Scientist: The target is the purine-binding chemotaxis protein CheW from Brevibacillus: MSKAAVSQKEVIFRINQEEYGISVTEVVSIEKAHDITTVPRQNPFLLGVIHLRGSVIPVVDLHHALQGTPARITDSTRYIIVSVGDEVVGFVVDAATDIIDVPQSIIQKPAVVRSDFIYGIAKLDQRMIVLLDIPRLMSGIIGDISV

The starting design is a 69-residue minibinder: SSFVKMMRKFFNFVDEVKKNPKDEDYLGKKFKKLSKGYTVEEILEVAEYMDDEDQKILKKFMKKYILKQ

Here is the predicted structure of the unmutated complex.
């Protein structure tokens, strides 16, 4: 690999009209929506758990967390399963639309971090893509999802 | 979040300017309407997420239509 061509692979997903990216290195899998087992909970974004290949995974309504309204489940709905530190969590999104290479050189980040969830913005082919800072999203907006 | 929606609006505006740079009266009216709900500080925060060319465009419109002479 050339030292001049540094990029990162991003899973692109949509919530309403907005496009977001999660680094592929944080994504465990992308699943079609299926039934969620409800659990006693104290977190407003926690929908419950799913069983995936022998694991029990909490599922969070990312539509609610980022846009303020509950997700609407359709045939396009996906669960993006991500690794956050030692934990695994599923994010409900309206669609998972692409996996793209994002050159580091086009990622715009402010000099002073002010957002609880934005790592940076990539503009590709007139698409504005919000690259998520998953640890900040969890600690700053979503909160504790322990059951 | 309302900030992501605000960013998309201003990113789209800058793209429109780049496509139709000679429609200054129309673009000026559109920018005035768009900027009405936001502070200068908020719009400058959006600019920090833009590349150099796009920032220059946005700041040009801010100077002309938000800041007095």
């Amino acid at each position: 690999m050339s030292k001049a061509a540094v990029s990162q692979k991003e899973v692109i997903f949509r919530i309403n009209q907005e496009e977001y990216g999660i680094s592929v290195t944080e994504v465990v899998s992308i699943e079609k929506a299926h039934d969620i087992t409800t659990v006693p909970r104290q977190n407003p974004f926690l929908l419950g758990v799913i069983h995936l290949r022998g694991s029990v995974i909490p599922v969070v309504d990312l539509h609610h967390a980022l846009q303020g309204t509950p997700a609407r489940i359709t045939d396009s709905t996906r669960y993006i399963i991500v690794s956050v530190g030692d934990e695994v969590v599923g994010f409900v999104v309206d669609a998972a639309t692409d996996i793209i290479d994002v050159p580091q050189s086009i990622i715009q980040k402010p000099a002073v971090v002010r957002s609880d969830f934005i790592y940076g913005i990539a503009k590709l082919d007139q698409r504005m893509i919000v690259l998520l800072d998953i640890p900040r999203l969890m600690s700053g907006i979503i909160g504790d999802i322990s059951v | 979040s309302s900030f992501v929606k605000m960013m998309r609006k201003f990113f789209n505006f800058v793209d429109e300017v780049k496509k139709n740079p000679k429609d200054e009266d129309y673009l000026g009216k559109k920018f005035k309407k768009l900027s009405k709900g936001y502070t200068v500080e908020e719009i400058l925060e959006v600019a920090e997420y833009m590349d150099d060319e796009d920032q220059k465009i946005l700041k040009k419109f801010m100077k002309k239509y938000i800041l007095k002479q």

How does it sit?

Colleague: Its first helix lays Phe3, Val4, Met7 and Phe11 against a hydrophobic patch formed by the target's Phe117, Ile118, Ile121, Met128 and Val130. Tyr49 joins in from the third helix. Around the rim, the binder's Arg8 forms a salt bridge with the target's Glu18, Glu48 with Arg114, and both Asp15 and Asp54 with Lys123. All structures and effects here are computed predictions for the interface, not measurements.

Scientist: What does M7V+D54Q do?

Colleague: Predicted affinity is lower, and the mutant has no reliable placement. Met7 rested on the target's Ile121 and Met128, while Asp54, in the fourth helix, paired with Lys123. Valine is a poor helix former and glutamine gives up the charge, so either could be responsible.

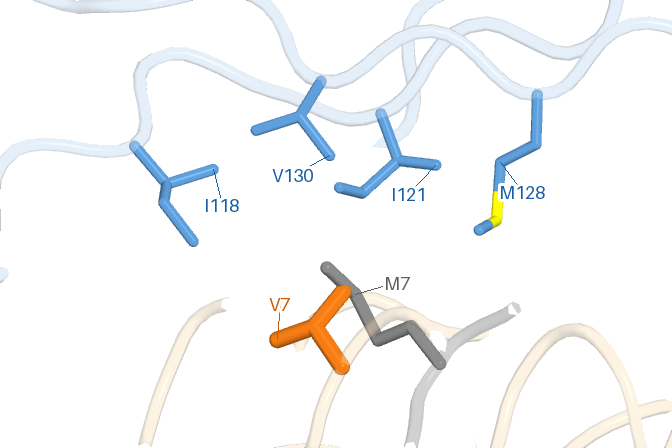
M7V near the target's Ile118, Ile121, Met128 and Val130, with the old side chain gray, the new one orange and target residues blue. Each close-up shows one of several predicted models, with close polar atoms joined by dashes; a bond that most other predictions lack is treated as absent in the text.

Scientist: And E48I+Y49Q, in the third helix?

Colleague: This is expected to be a much weaker binder, with its position uncertain. Glu48 touched the target's Pro110 and paired with Arg114, and Tyr49 covered Pro110, Ile118 and Ile121. Replacing that ring with a polar amide plausibly hurts, but the two changes can't be separated.

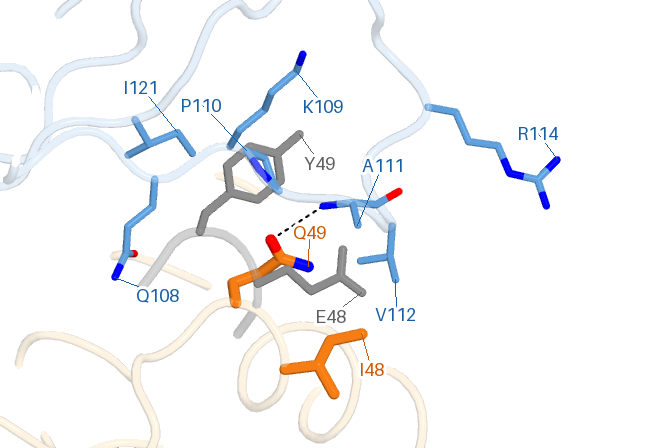
E48I+Y49Q beside target residues including Pro110, Arg114 and Ile121.

Scientist: How about R8N+E48K?

Colleague: Predicted affinity is far lower, and no dependable binding mode emerges. Arg8 hydrogen-bonded to the target's Gln17, paired with Glu18 and lay against Met128. Asparagine is short and neutral, while Lys48 would bring a positive charge toward the target's Arg114. Both could contribute.

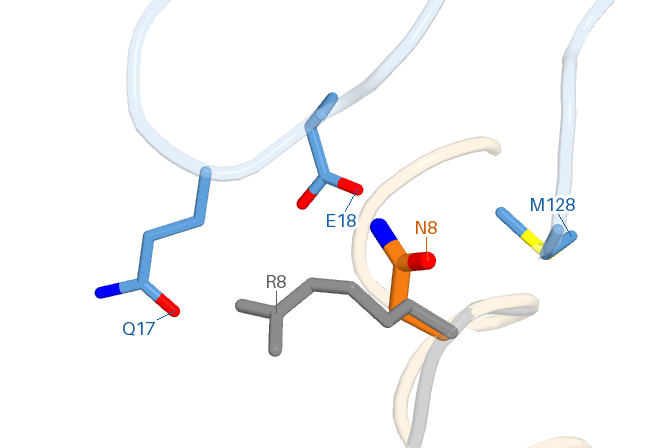
R8N laid onto the parent sequence's pose, with the target's Gln17, Glu18 and Met128.

Scientist: What happens with S2N+K5P, at the start of the first helix?

Colleague: It is expected to be a stronger binder and becomes the parent sequence. Neither residue at position 2 holds a contact, but Pro5 rests against the target's Glu18, which Lys5 only grazed. The binder's Val4 also reaches Tyr20, while Ser1 loses its backbone hydrogen bond to the target's Leu66. Proline often suits a helix's first turn and may seat this end better, though Asn2 could share the credit.

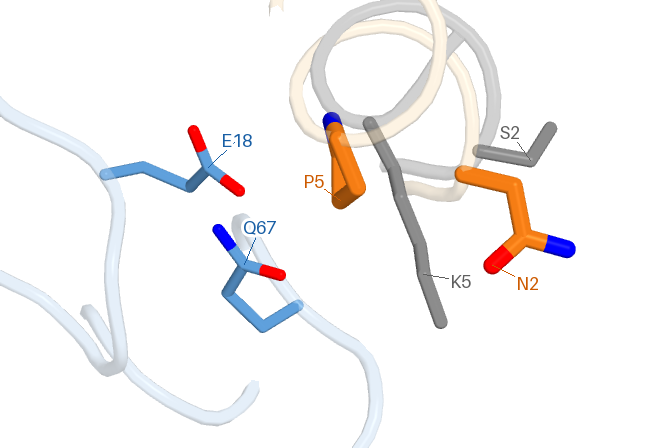
S2N+K5P near the target's Glu18 and Gln67.

Scientist: What about A47P?

Colleague: Predicted affinity is higher, so this change is carried forward. Position 47, in the third helix, has no lasting target contact either way, and the binder's Glu45 stops touching Arg114. Proline might reshape the helix just before Glu48 and Tyr49, but the contacts don't explain the gain.

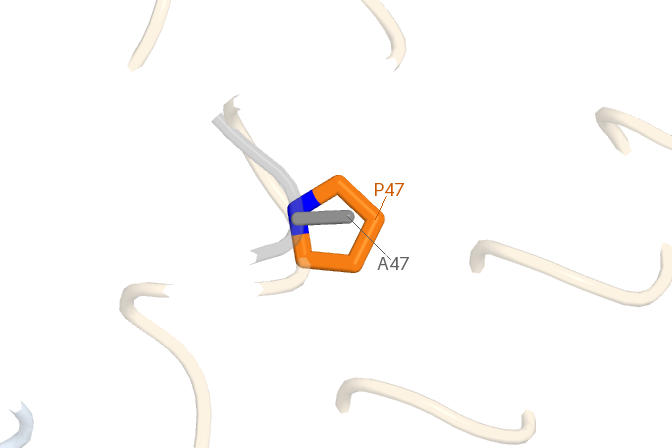
A47P, with no target residue close enough to draw.

Scientist: And E24L, in the second helix?

Colleague: Predicted affinity is about the same, and the parent sequence stays. Neither side chain engages the target, so the added hydrophobic surface has nothing there to cover.

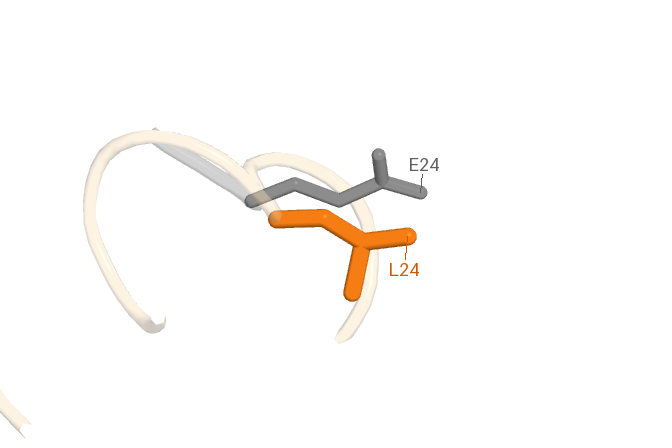
E24L, with no target residue in range.

Scientist: How does K68N fare?

Colleague: The mutant is expected to be a weaker binder. This position lies in the binder's tail and has no persistent target contact as lysine or asparagine. A positive charge is removed, but the contacts offer no explanation.

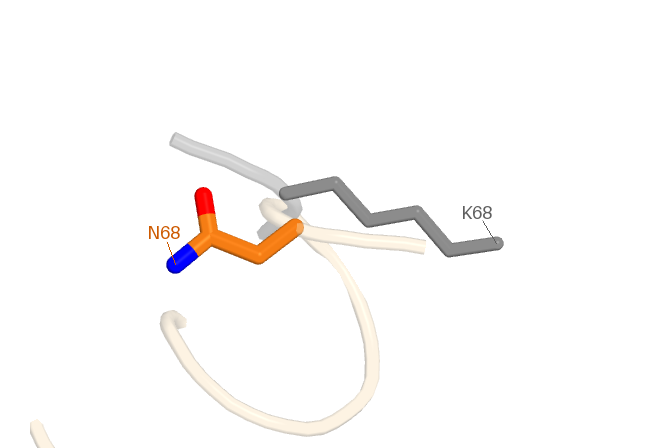
K68N, with no target residue near enough to show.

Scientist: What does P5N give?

Colleague: Lower predicted affinity. Asn5 hydrogen-bonds to the target's Glu18, where proline simply packed, but the binder's Arg8 loses its hydrogen bond to Gln17. Since Asn2 is still present, the comparison shows that proline itself contributes, perhaps by holding the helix's start in shape.

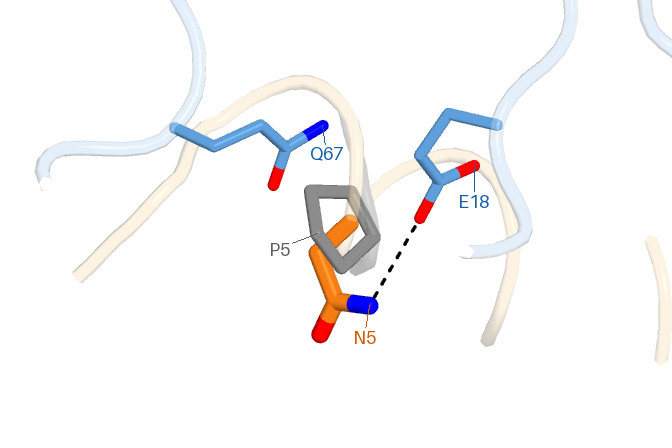
P5N alongside the target's Glu18 and Gln67.

Scientist: And M7A?

Colleague: This one is expected to be a stronger binder, and it is the new parent sequence. Ala7 keeps methionine's contact with the target's Met128 but no longer reaches Ile121, while the binder's Glu48 now packs against Arg114 as well as pairing with it. A small, helix-friendly residue may let the surfaces settle together. Valine is branched and less suited to helices, though its result is clouded by the accompanying D54Q.

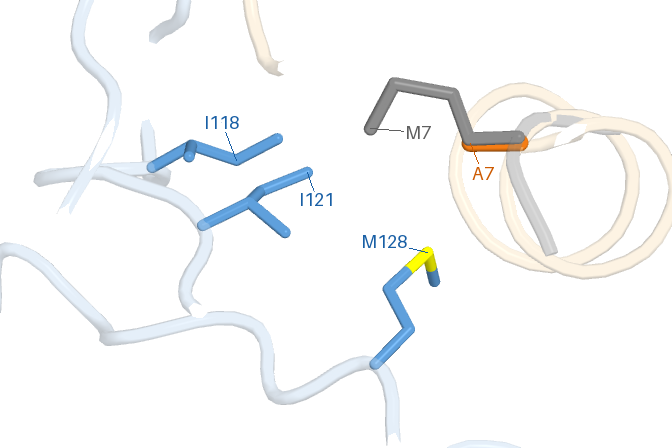
M7A facing the target's Ile118, Ile121 and Met128.

Scientist: What about swapping charges with K33E+E41K?

Colleague: Predicted affinity goes down. These positions, in the second and third helices, make no regular contact with the target before or after. Charge interactions within the binder might shift, but the interface doesn't reveal a cause.

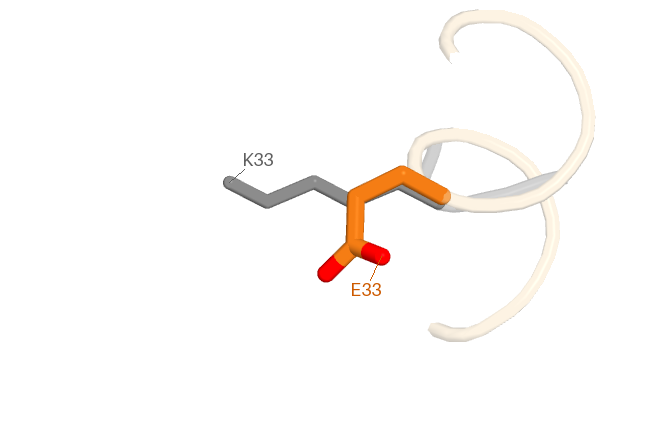
K33E, with no target residue close enough to appear.

Scientist: How does R8L turn out?

Colleague: It is expected to be a far weaker binder, with no trustworthy placement. Leucine could in principle cover the target's Met128, but it cannot supply arginine's hydrogen bond to Gln17 or salt bridge to Glu18. This change stands alone, so it suggests that the site needs a long side chain with a charged tip, which asparagine also lacks.

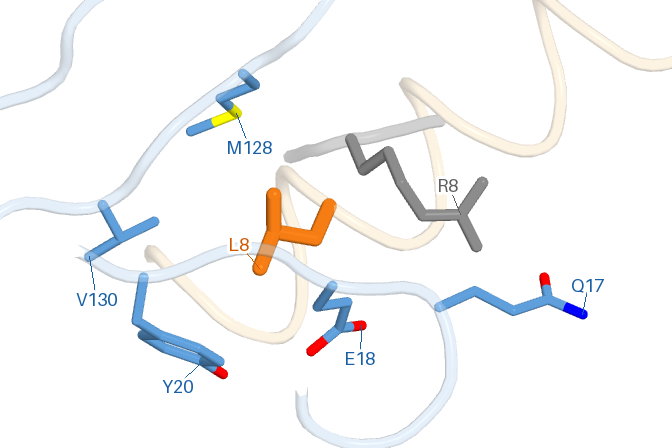
R8L among the target's Gln17, Glu18, Tyr20, Met128 and Val130.

Scientist: And K30L+D51S?

Colleague: Predicted affinity is essentially unchanged, so neither change is kept. Position 30, in the second helix, stays clear of the target. Position 51, in a loop, only brushes the target's Gln108 as either aspartate or serine.

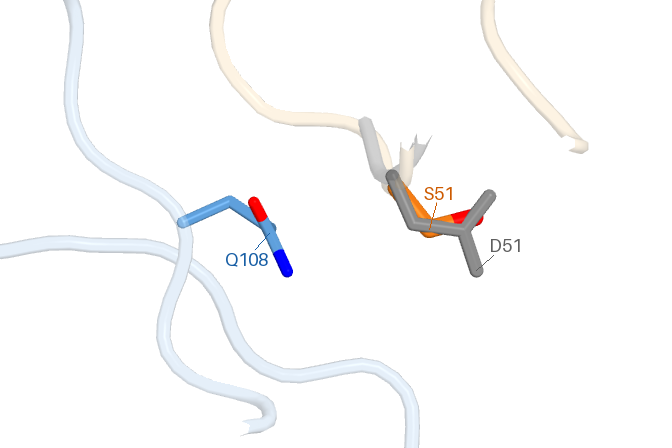
D51S next to the target's Gln108.

Scientist: What comes of K19A+K68N?

Colleague: A binder that is expected to be weaker. Lys19, at the end of the first helix, hydrogen-bonded to the target's Gln126, and alanine loses that contact. Position 68 remains uninvolved. However, K68N already lowered predicted affinity by itself, so the lost bond can't be singled out.

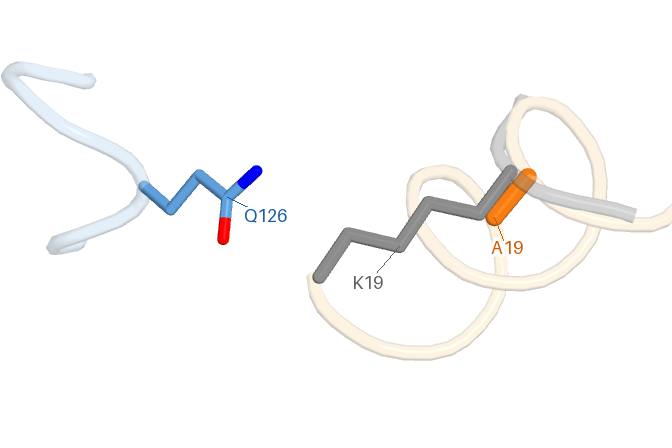
K19A near the target's Gln126.

Scientist: What about F3Y?

Colleague: Predicted affinity is much lower. Tyr3 still lies on the target's Ile118, but the binder's Ala7 loses Met128 and Glu48 loses its packing on Arg114, which Glu45 now touches. The added hydroxyl probably fits this nonpolar spot poorly and nudges the binder out of place.

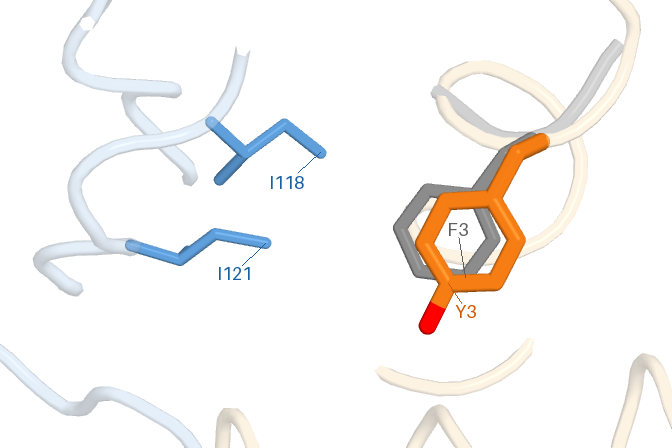
F3Y beside the target's Ile118 and Ile121.

Scientist: And F11V?

Colleague: Expect a much weaker binder, whose position on the target is unresolved. Phe11, midway along the first helix, spanned the target's Ile121, Lys123 and Met128. Valine is also hydrophobic, but probably too short to fill that space.

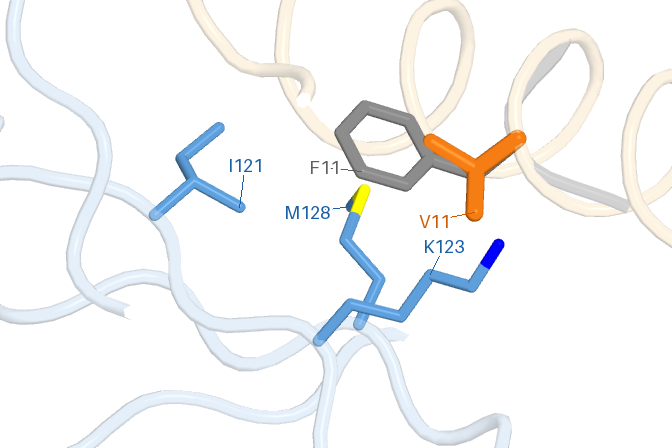
F11V laid onto the parent sequence's pose, with the target's Ile121, Lys123 and Met128.

Scientist: How does E48F compare?

Colleague: Predicted affinity holds roughly level, and the parent sequence keeps Glu48. Phenylalanine gives up the salt bridge but still packs against the target's Pro110 and Arg114, so the ring may compensate. That hints that the earlier drops with E48I and E48K involved more than the missing bridge.

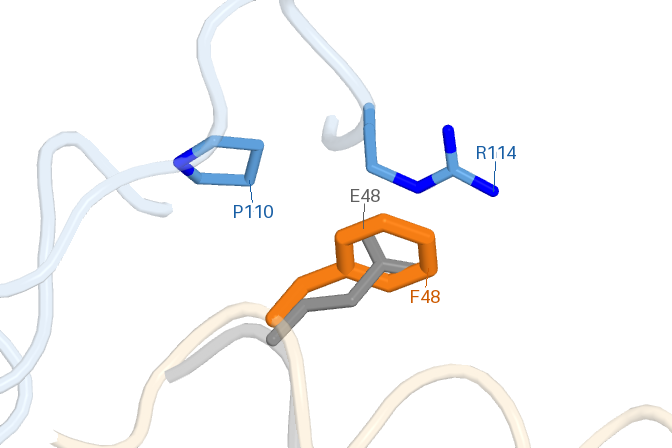
E48F against the target's Pro110 and Arg114.

Scientist: Which design comes out best overall?

Colleague: The one carrying S2N+K5P+M7A+A47P, which has a confidently modelled interface and far higher predicted affinity than the start: SNFVPMARKFFNFVDEVKKNPKDEDYLGKKFKKLSKGYTVEEILEVPEYMDDEDQKILKKFMKKYILKQ

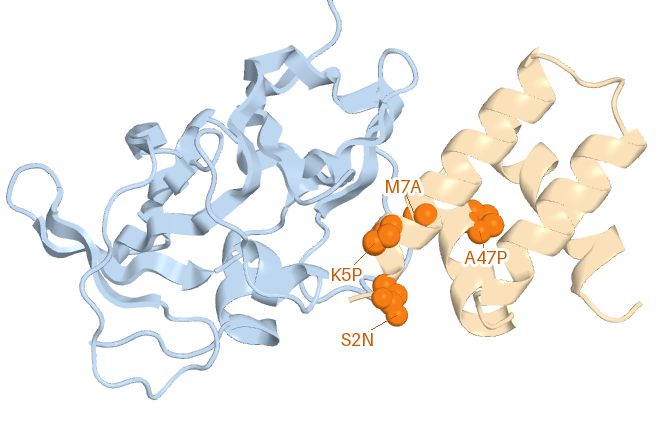
The whole final complex, with the target pale blue, the binder pale orange and side chains that differ from the start as orange spheres.

Scientist: So what does this target want from a binder?

Colleague: The predictions favor a helix fitted closely to its hydrophobic patch. The binder's Phe3 covers Ile118, Val4 meets Tyr20, Phe117 and Val130, a small Ala7 sits against Met128, and a large Phe11 spans Ile121, Lys123 and Met128. Tyr49 extends the cover to Pro110, although it is never changed alone. Prolines are favored at binder positions 5 and 47, the latter for unclear reasons.

At the rim, the evidence is clearest for Arg8 facing the target's Gln17 and Glu18. The binder's Asp15 and Asp54 pair with Lys123 and Lys19 bonds to Gln126, but their individual value is unknown. Position 48 accepts glutamate or phenylalanine against Arg114.

The predictions argue against adding a hydroxyl at position 3, shrinking Phe11 or replacing Arg8 with a shorter, neutral residue. Even charge changes away from the interface, such as K68N, can lower predicted affinity.